Phosphopantetheine adenylyltransferase is a bacterial enzyme of coenzyme A biosynthesis, and here it is the target of an 89-residue minibinder.

Target sequence: MNTALYPGTFDPVHNGHIDLLRRASRTFDRIIVGVARSQTKGALFPLEDRLEMAREATAHLPAVEVKSFKGLLVNAFAEMEADVVIRGVRLFQDFEYEYQMALMNRRLSPEFDVMFLMPSADFLSVSSTLIKDIHRHGGDVSALVPACVTQRLGPAPQEEG

Starting binder sequence: NREEAIEAVHKAAREAILQIKKEINDDRIKVEIEENRAVAERGDSRIELSFDEDDFELRVKITGDNEELYKAFAKPFKQLMKVFNKALR

The predicted pose of the binder on its target:
């Protein structure tokens, strides 16, 4: 059995995440979406909503499971019995940072391995930060996120503010 | 065109891995080149590039204590990413 851990805040989950998971499903028997608990300060959505949206958004991907974790990624990697961590990387500068983090994690746990996936063109610019910024300013993000995320976002905050 | 973009990525991925062997010049470095996959390995350290033509996806798997391999790989990989990102357009 070949198990991957895909860690992140998923605040919110977006179509770039789903595309990556769909592609990774071709390689891994099991993919655990690891929703980080420690990233909740300033989060748009509470942890339970992020978990639920991720589960709904990946329901069509039978290899995918969703779990939360806190603390060091290497501990989550071990607890979930993952064979590799998946990270999405868009720019070479992001890769250098992610590689240095992978080296640090490897020194903490020699079993830690990482796979980097470069995004397809359709999702190169998509990020949760961008989605939140567009939504905050009254923009329509429905093309960038799963329907379950659109439903939970509701009307743009600008209308209520 | 798409076929040219695919071939450019394949060529750049092979070149990136082969450059590791050239830079380090160490007989213990093993290189494996396949159509959609290129690997550089020494002992427990490994860098594997794979390219999925259908989804136009480049994957990099890094295993082991790979600091020396990474140092040799960093510049060629930066070039590979430039080729890949250009091909995405």

The site on the target centres on an exposed strand running from D113 to M118. A helix carrying R22, R23 and R26 lies on one side, a helix carrying F92, F95 and Y99 lies on the other, and a loop begins at P119. The binder pairs its strand 4 with the target's strand and lays its helix 2 alongside. All structures and binding outcomes here come from computation, not experiment.

Each mutant carries one substitution in the binder and is compared with the baseline, the best design up to that point.

## L88->Q in helix 2

The binder's L88, near the end of helix 2, rests against the target's S120 and A121. Is complex formation predicted to be favoured or disfavoured by L88->Q?

Favoured, and this mutant becomes the baseline. Q88 keeps the packing and adds hydrogen bonds to the backbone of the target's P119 and A121. Elsewhere, the binder's D55 now packs against the target's R26. A loop often leaves backbone groups unpaired, and the likely advantage of glutamine is that its amide can satisfy them, which leucine cannot.

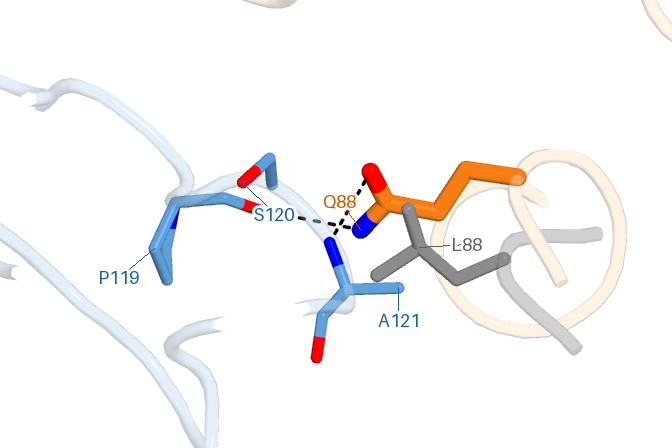
L88->Q beside the target's P119, S120 and A121, with the old side chain in gray, the new one in orange and target residues in blue. In every panel, a dashed line is a polar contact in that particular model; the text counts only contacts that most of the models share.

## F84->Y in helix 2

One turn back along the helix, F84 lies against the target's M118. Would the F84->Y mutant be expected to bind less well than the baseline?

Yes, less well, and F84 stays. The mutant has no reliable modelled position on the target, so its contacts are unknown. Tyrosine differs only by a hydroxyl, which may be crowded here or buried without a hydrogen-bonding partner.

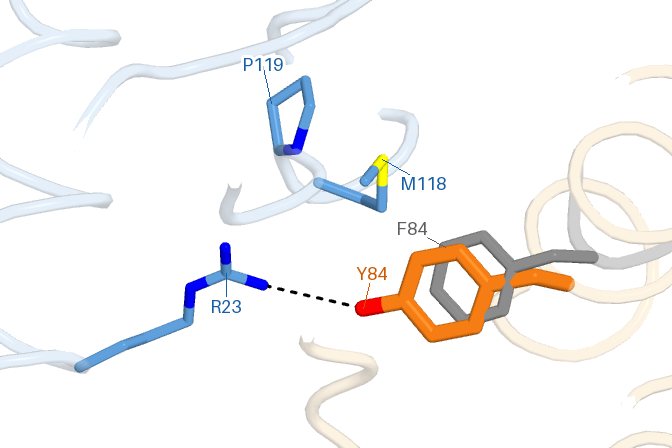
F84->Y with the target's R23, M118 and P119.

## A74->L in helix 2

The binder's small A74 only grazes the target's F92 and F95. Does A74->L leave the predicted affinity intact?

Yes, it is about the same, and the baseline keeps alanine. L74 does pack against both rings, so there is room for a larger side chain. The extra contact may add little because neighbouring binder residues already cover this patch.

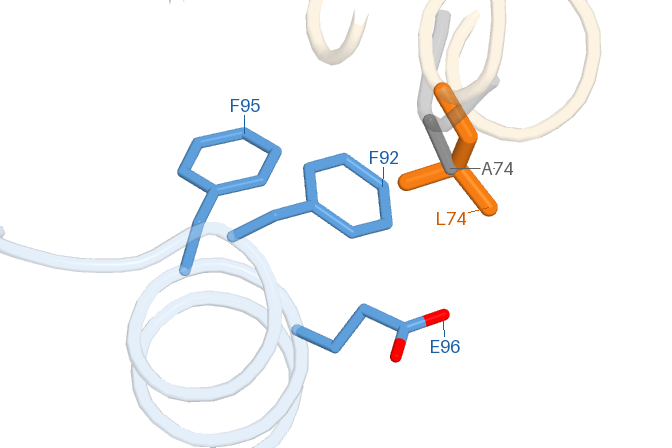
A74->L with the target's F92, F95 and E96.

## F77->Q in helix 2

In the baseline, the ring of F77 meets the target's F95. Where does the F77->Q mutant land relative to the baseline in predicted binding?

Below it, so F77 is retained. The modelled complex is too uncertain to read contacts from. Glutamine probably fails to replace the broad nonpolar surface of the ring, and it brings an amide into a hydrophobic patch with little to bond to.

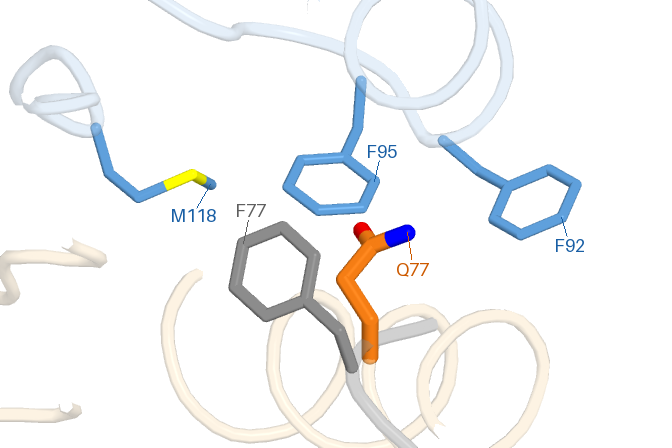
F77->Q with the target's F92, F95 and M118.

## Y70->A in helix 2

The binder's Y70 sits against the target's F95 and Y99. Which way, if either, does Y70->A move predicted binding?

Downward, and tyrosine stays. No dependable arrangement of the two proteins emerges. Cutting the side chain back to a methyl group presumably leaves a gap beside the target's aromatic rings, though this mutant cannot say whether the tyrosine's hydroxyl matters as well as its ring.

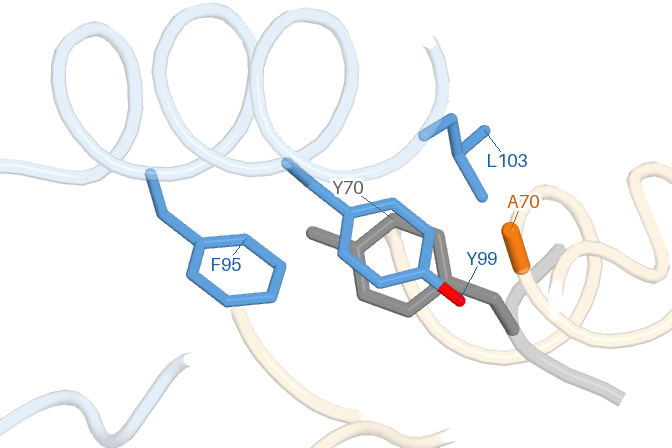
Y70->A with the target's F95, Y99 and L103.

## L58->V in strand 4

The binder's L58 pairs its backbone with that of the target's M118 and also packs against that residue. Is the modelled complex favoured or disfavoured by L58->V?

Disfavoured, and the substitution is dropped. The mutant cannot be placed on the target with confidence. Valine is hydrophobic and generally suits strands, so the likelier problem is its shorter side chain, which may fall short of the target's M118.

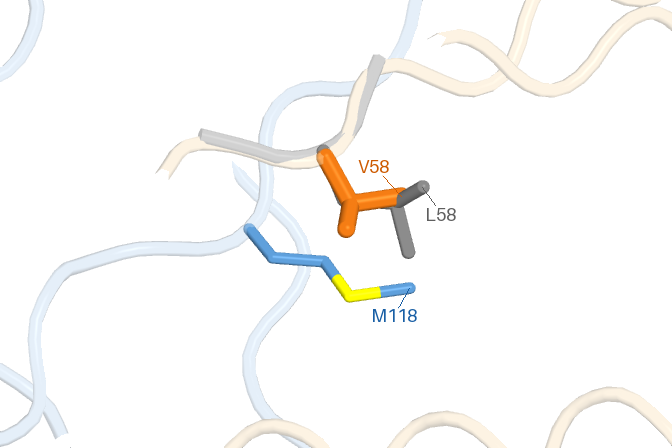
L58->V beside the target's M118.

## L58->M in strand 4

With L58 still in place, hydrogen-bonded to and packed against the target's M118, would L58->M be predicted to bind less well than the baseline?

No, about as well, and leucine is kept. M58 still packs against the target's M118, although the backbone hydrogen bond is no longer seen. Taken with valine, this suggests that the position needs a nonpolar side chain of sufficient reach, which leucine and methionine both supply.

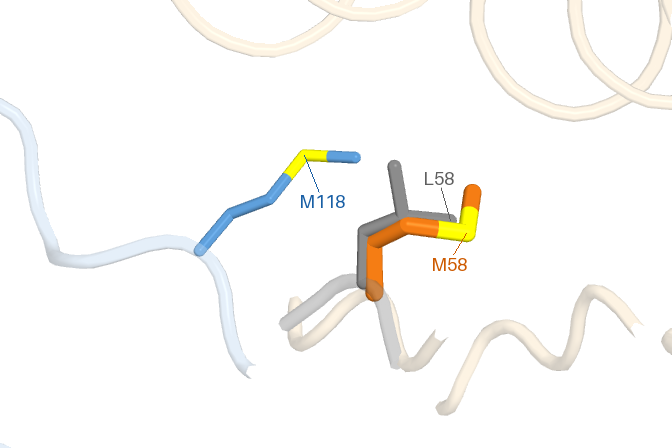
L58->M beside the target's M118.

## I62->V in strand 4

Further along the strand, I62 makes a backbone hydrogen bond with the target's V114 and packs against its F95 and F116. Does computed affinity survive I62->V intact?

Yes, it is essentially unchanged, and I62 remains. V62 keeps the backbone bond and the contact with F116 but no longer reaches F95. The binder's R59 also stops packing against the target's T27. Strand pairing and a branched nonpolar side chain seem sufficient here, perhaps because other binder residues also cover F95.

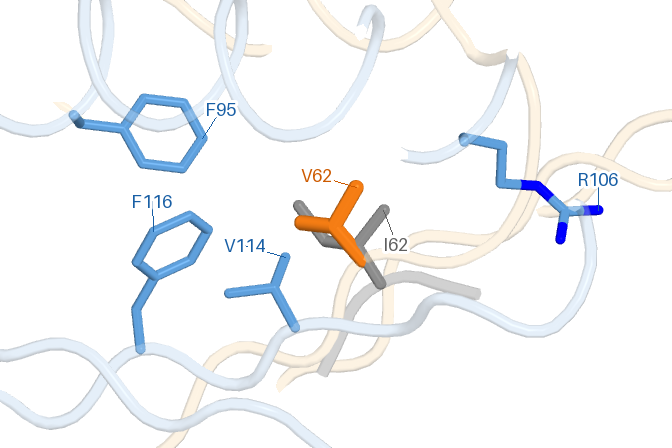
I62->V with the target's F95, R106, V114 and F116.

## K78->L in helix 2

The binder's K78 leans on the ring of the target's F92. Where do the predictions place K78->L relative to the baseline?

Below it, so lysine stays. The model gives no trustworthy view of the new contacts. Leucine might seem a natural partner for phenylalanine, but lysine offers a longer, more flexible hydrocarbon stem with a charged tip that can stay in water. Losing either feature could account for the drop.

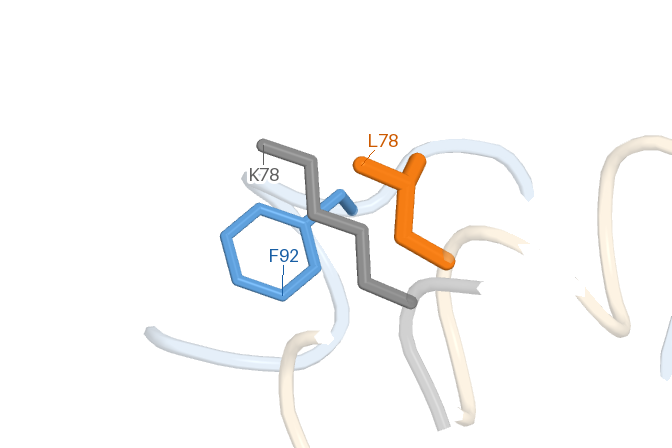
K78->L beside the target's F92.

## E57->K in strand 4

The binder's E57 packs against the target's R23 and forms a salt bridge with it. In which direction, if any, is binding expected to change with E57->K?

Sharply downward, and the mutant is discarded. It has no convincing modelled complex. The charge reversal removes the salt bridge and puts a positive group beside a target helix already rich in arginine, so repulsion is the probable cause.

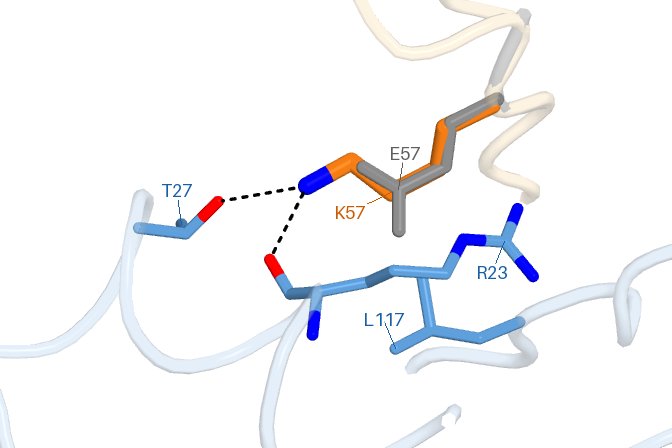
E57->K with the target's R23, T27 and L117.

## N85->H in helix 2

The binder's N85 makes only glancing contact with the target's R90 and L124. Is complex formation computed to be favoured or disfavoured by N85->H?

Neither, and asparagine is retained. H85 forms a hydrogen bond to the backbone of the target's R90 and packs against its L124. These added contacts do not explain the level outcome, and they show that a new hydrogen bond need not improve a prediction.

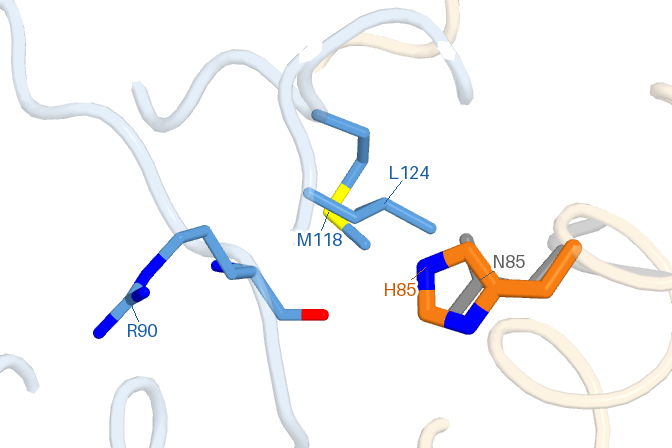
N85->H with the target's R90, M118 and L124.

## E57->F in strand 4

The baseline still has E57, with its packing and salt bridge to the target's R23. Would the E57->F mutant be expected to bind less well?

No, it is predicted to bind far better, and it becomes the baseline, with Q88 carried forward. F57 packs against the target's L20, R23 and L117. Nearby, the binder's D55 loses its salt bridge to the target's R26 but gains one to R22, along with a backbone hydrogen bond to R23, while the binder's D52 forms a salt bridge with R26. The binder's R59 no longer packs against the target's T27.

The ring probably fills a nonpolar recess formed by the leucines and the arginine's stem, while the aspartates provide the charge pairing. Read alongside the lysine mutant, this suggests that position 57 can do without a negative charge but poorly tolerates a positive one.

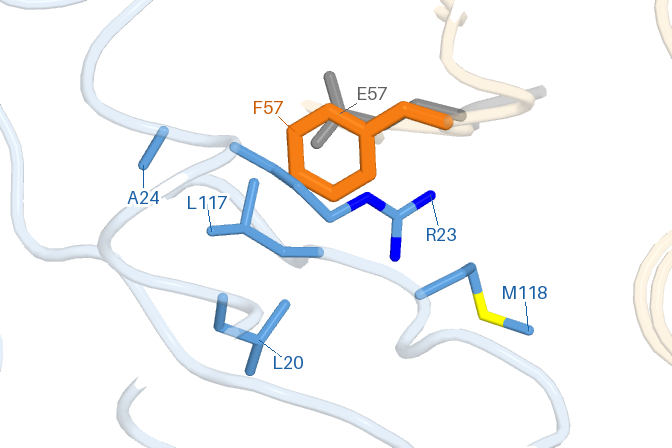
E57->F with the target's L20, R23, A24, L117 and M118.

## K78->R in helix 2

In the new baseline, K78 still lies against the target's F92. Does K78->R leave the modelled affinity intact?

Yes, it holds about level, and lysine is kept. R78 packs against the same ring. Arginine shares lysine's flexible stem and positive tip, which plausibly explains why it can stand in where leucine cannot.

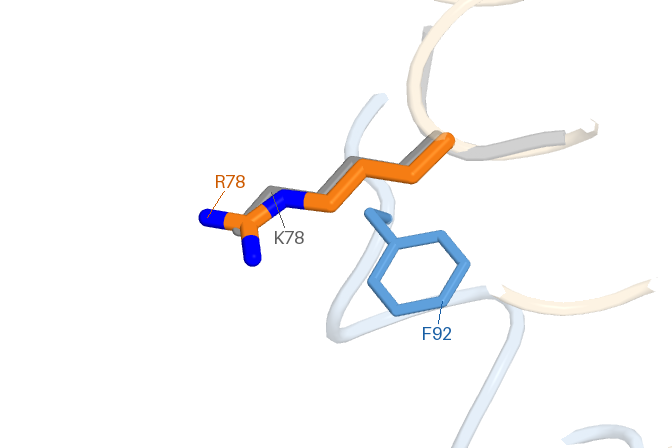
K78->R beside the target's F92.

## K78->W in helix 2

Starting again from K78 and its contact with the target's F92, where does K78->W land against the baseline in predicted binding?

Far below it, and K78 stays. W78 still packs against the target's F92, and the binder's A74 gains contact with that ring, but the binder's F77 loses it. The bulky indole may disturb how helix 2 sits, although these shifts hardly explain so large a drop. Both uncharged replacements fare worse than lysine, which points to a preference for a flexible, positively charged side chain.

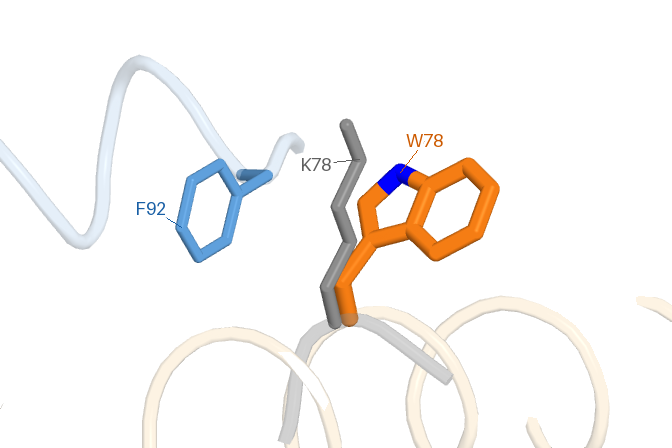
K78->W beside the target's F92.

## R59->M in strand 4

The binder's R59 hydrogen-bonds to the target's T27 and lies across its M115 and L117. Which way, if either, does predicted binding shift with R59->M?

There is no clear shift, and arginine remains. M59 keeps the packing on M115 and L117 but lacks the hydrogen bond. Elsewhere, the binder's N66 gains packing and a hydrogen bond with the target's Y99, while the binder's F57 and F73 lose contact with the target's L20 and F95, respectively. The nonpolar stem may be what counts at position 59, though these gains and losses could also be cancelling out.

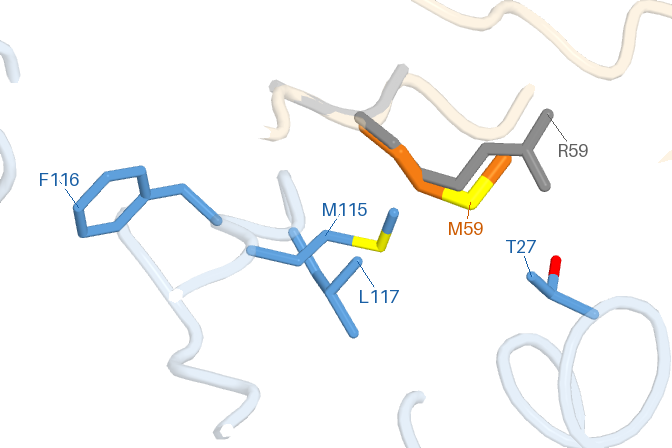
R59->M with the target's T27, M115, F116 and L117.

The best design overall is the starting binder with E57->F + L88->Q. It is predicted to bind far better than the start, and its interface is modelled with confidence.

Final binder sequence: NREEAIEAVHKAAREAILQIKKEINDDRIKVEIEENRAVAERGDSRIELSFDEDDFFLRVKITGDNEELYKAFAKPFKQLMKVFNKAQR

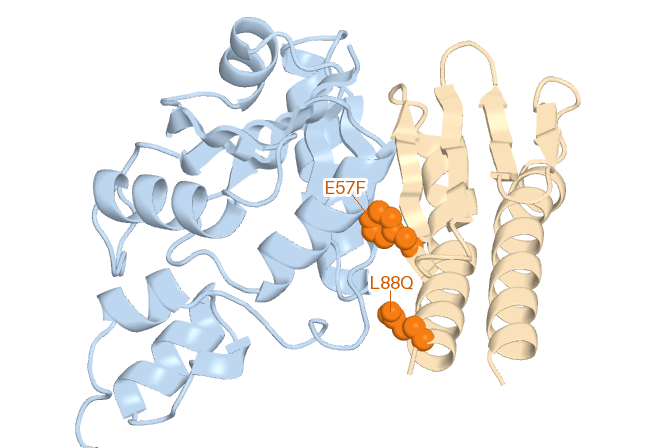
The whole final complex, with the target in pale blue, the binder in pale orange and the side chains that differ from the start as orange spheres.

On this target, the predictions favour a binder that pairs with the exposed strand, as binder positions 58, 60 and 62 do with the target's M118, F116 and V114, and covers the nonpolar surface on both sides. The largest gain comes from phenylalanine at 57, against the target's L20, R23 and L117, with aspartates at 52 and 55 meeting the arginines nearby. Leucine or methionine suits 58, arginine or methionine suits 59, and isoleucine or valine suits 62.

Along helix 2, the predictions favour the aromatic rings of Y70 and F77 against the target's aromatic patch, F84 against its M118, lysine or arginine at 78 beside its F92, and glutamine at 88 to bond with its loop backbone. The extra contacts from leucine at 74 or histidine at 85 bring no clear gain. The choices to avoid are lysine at 57 and tryptophan at 78 above all, followed by valine at 58, alanine at 70, glutamine at 77, leucine at 78 and tyrosine at 84.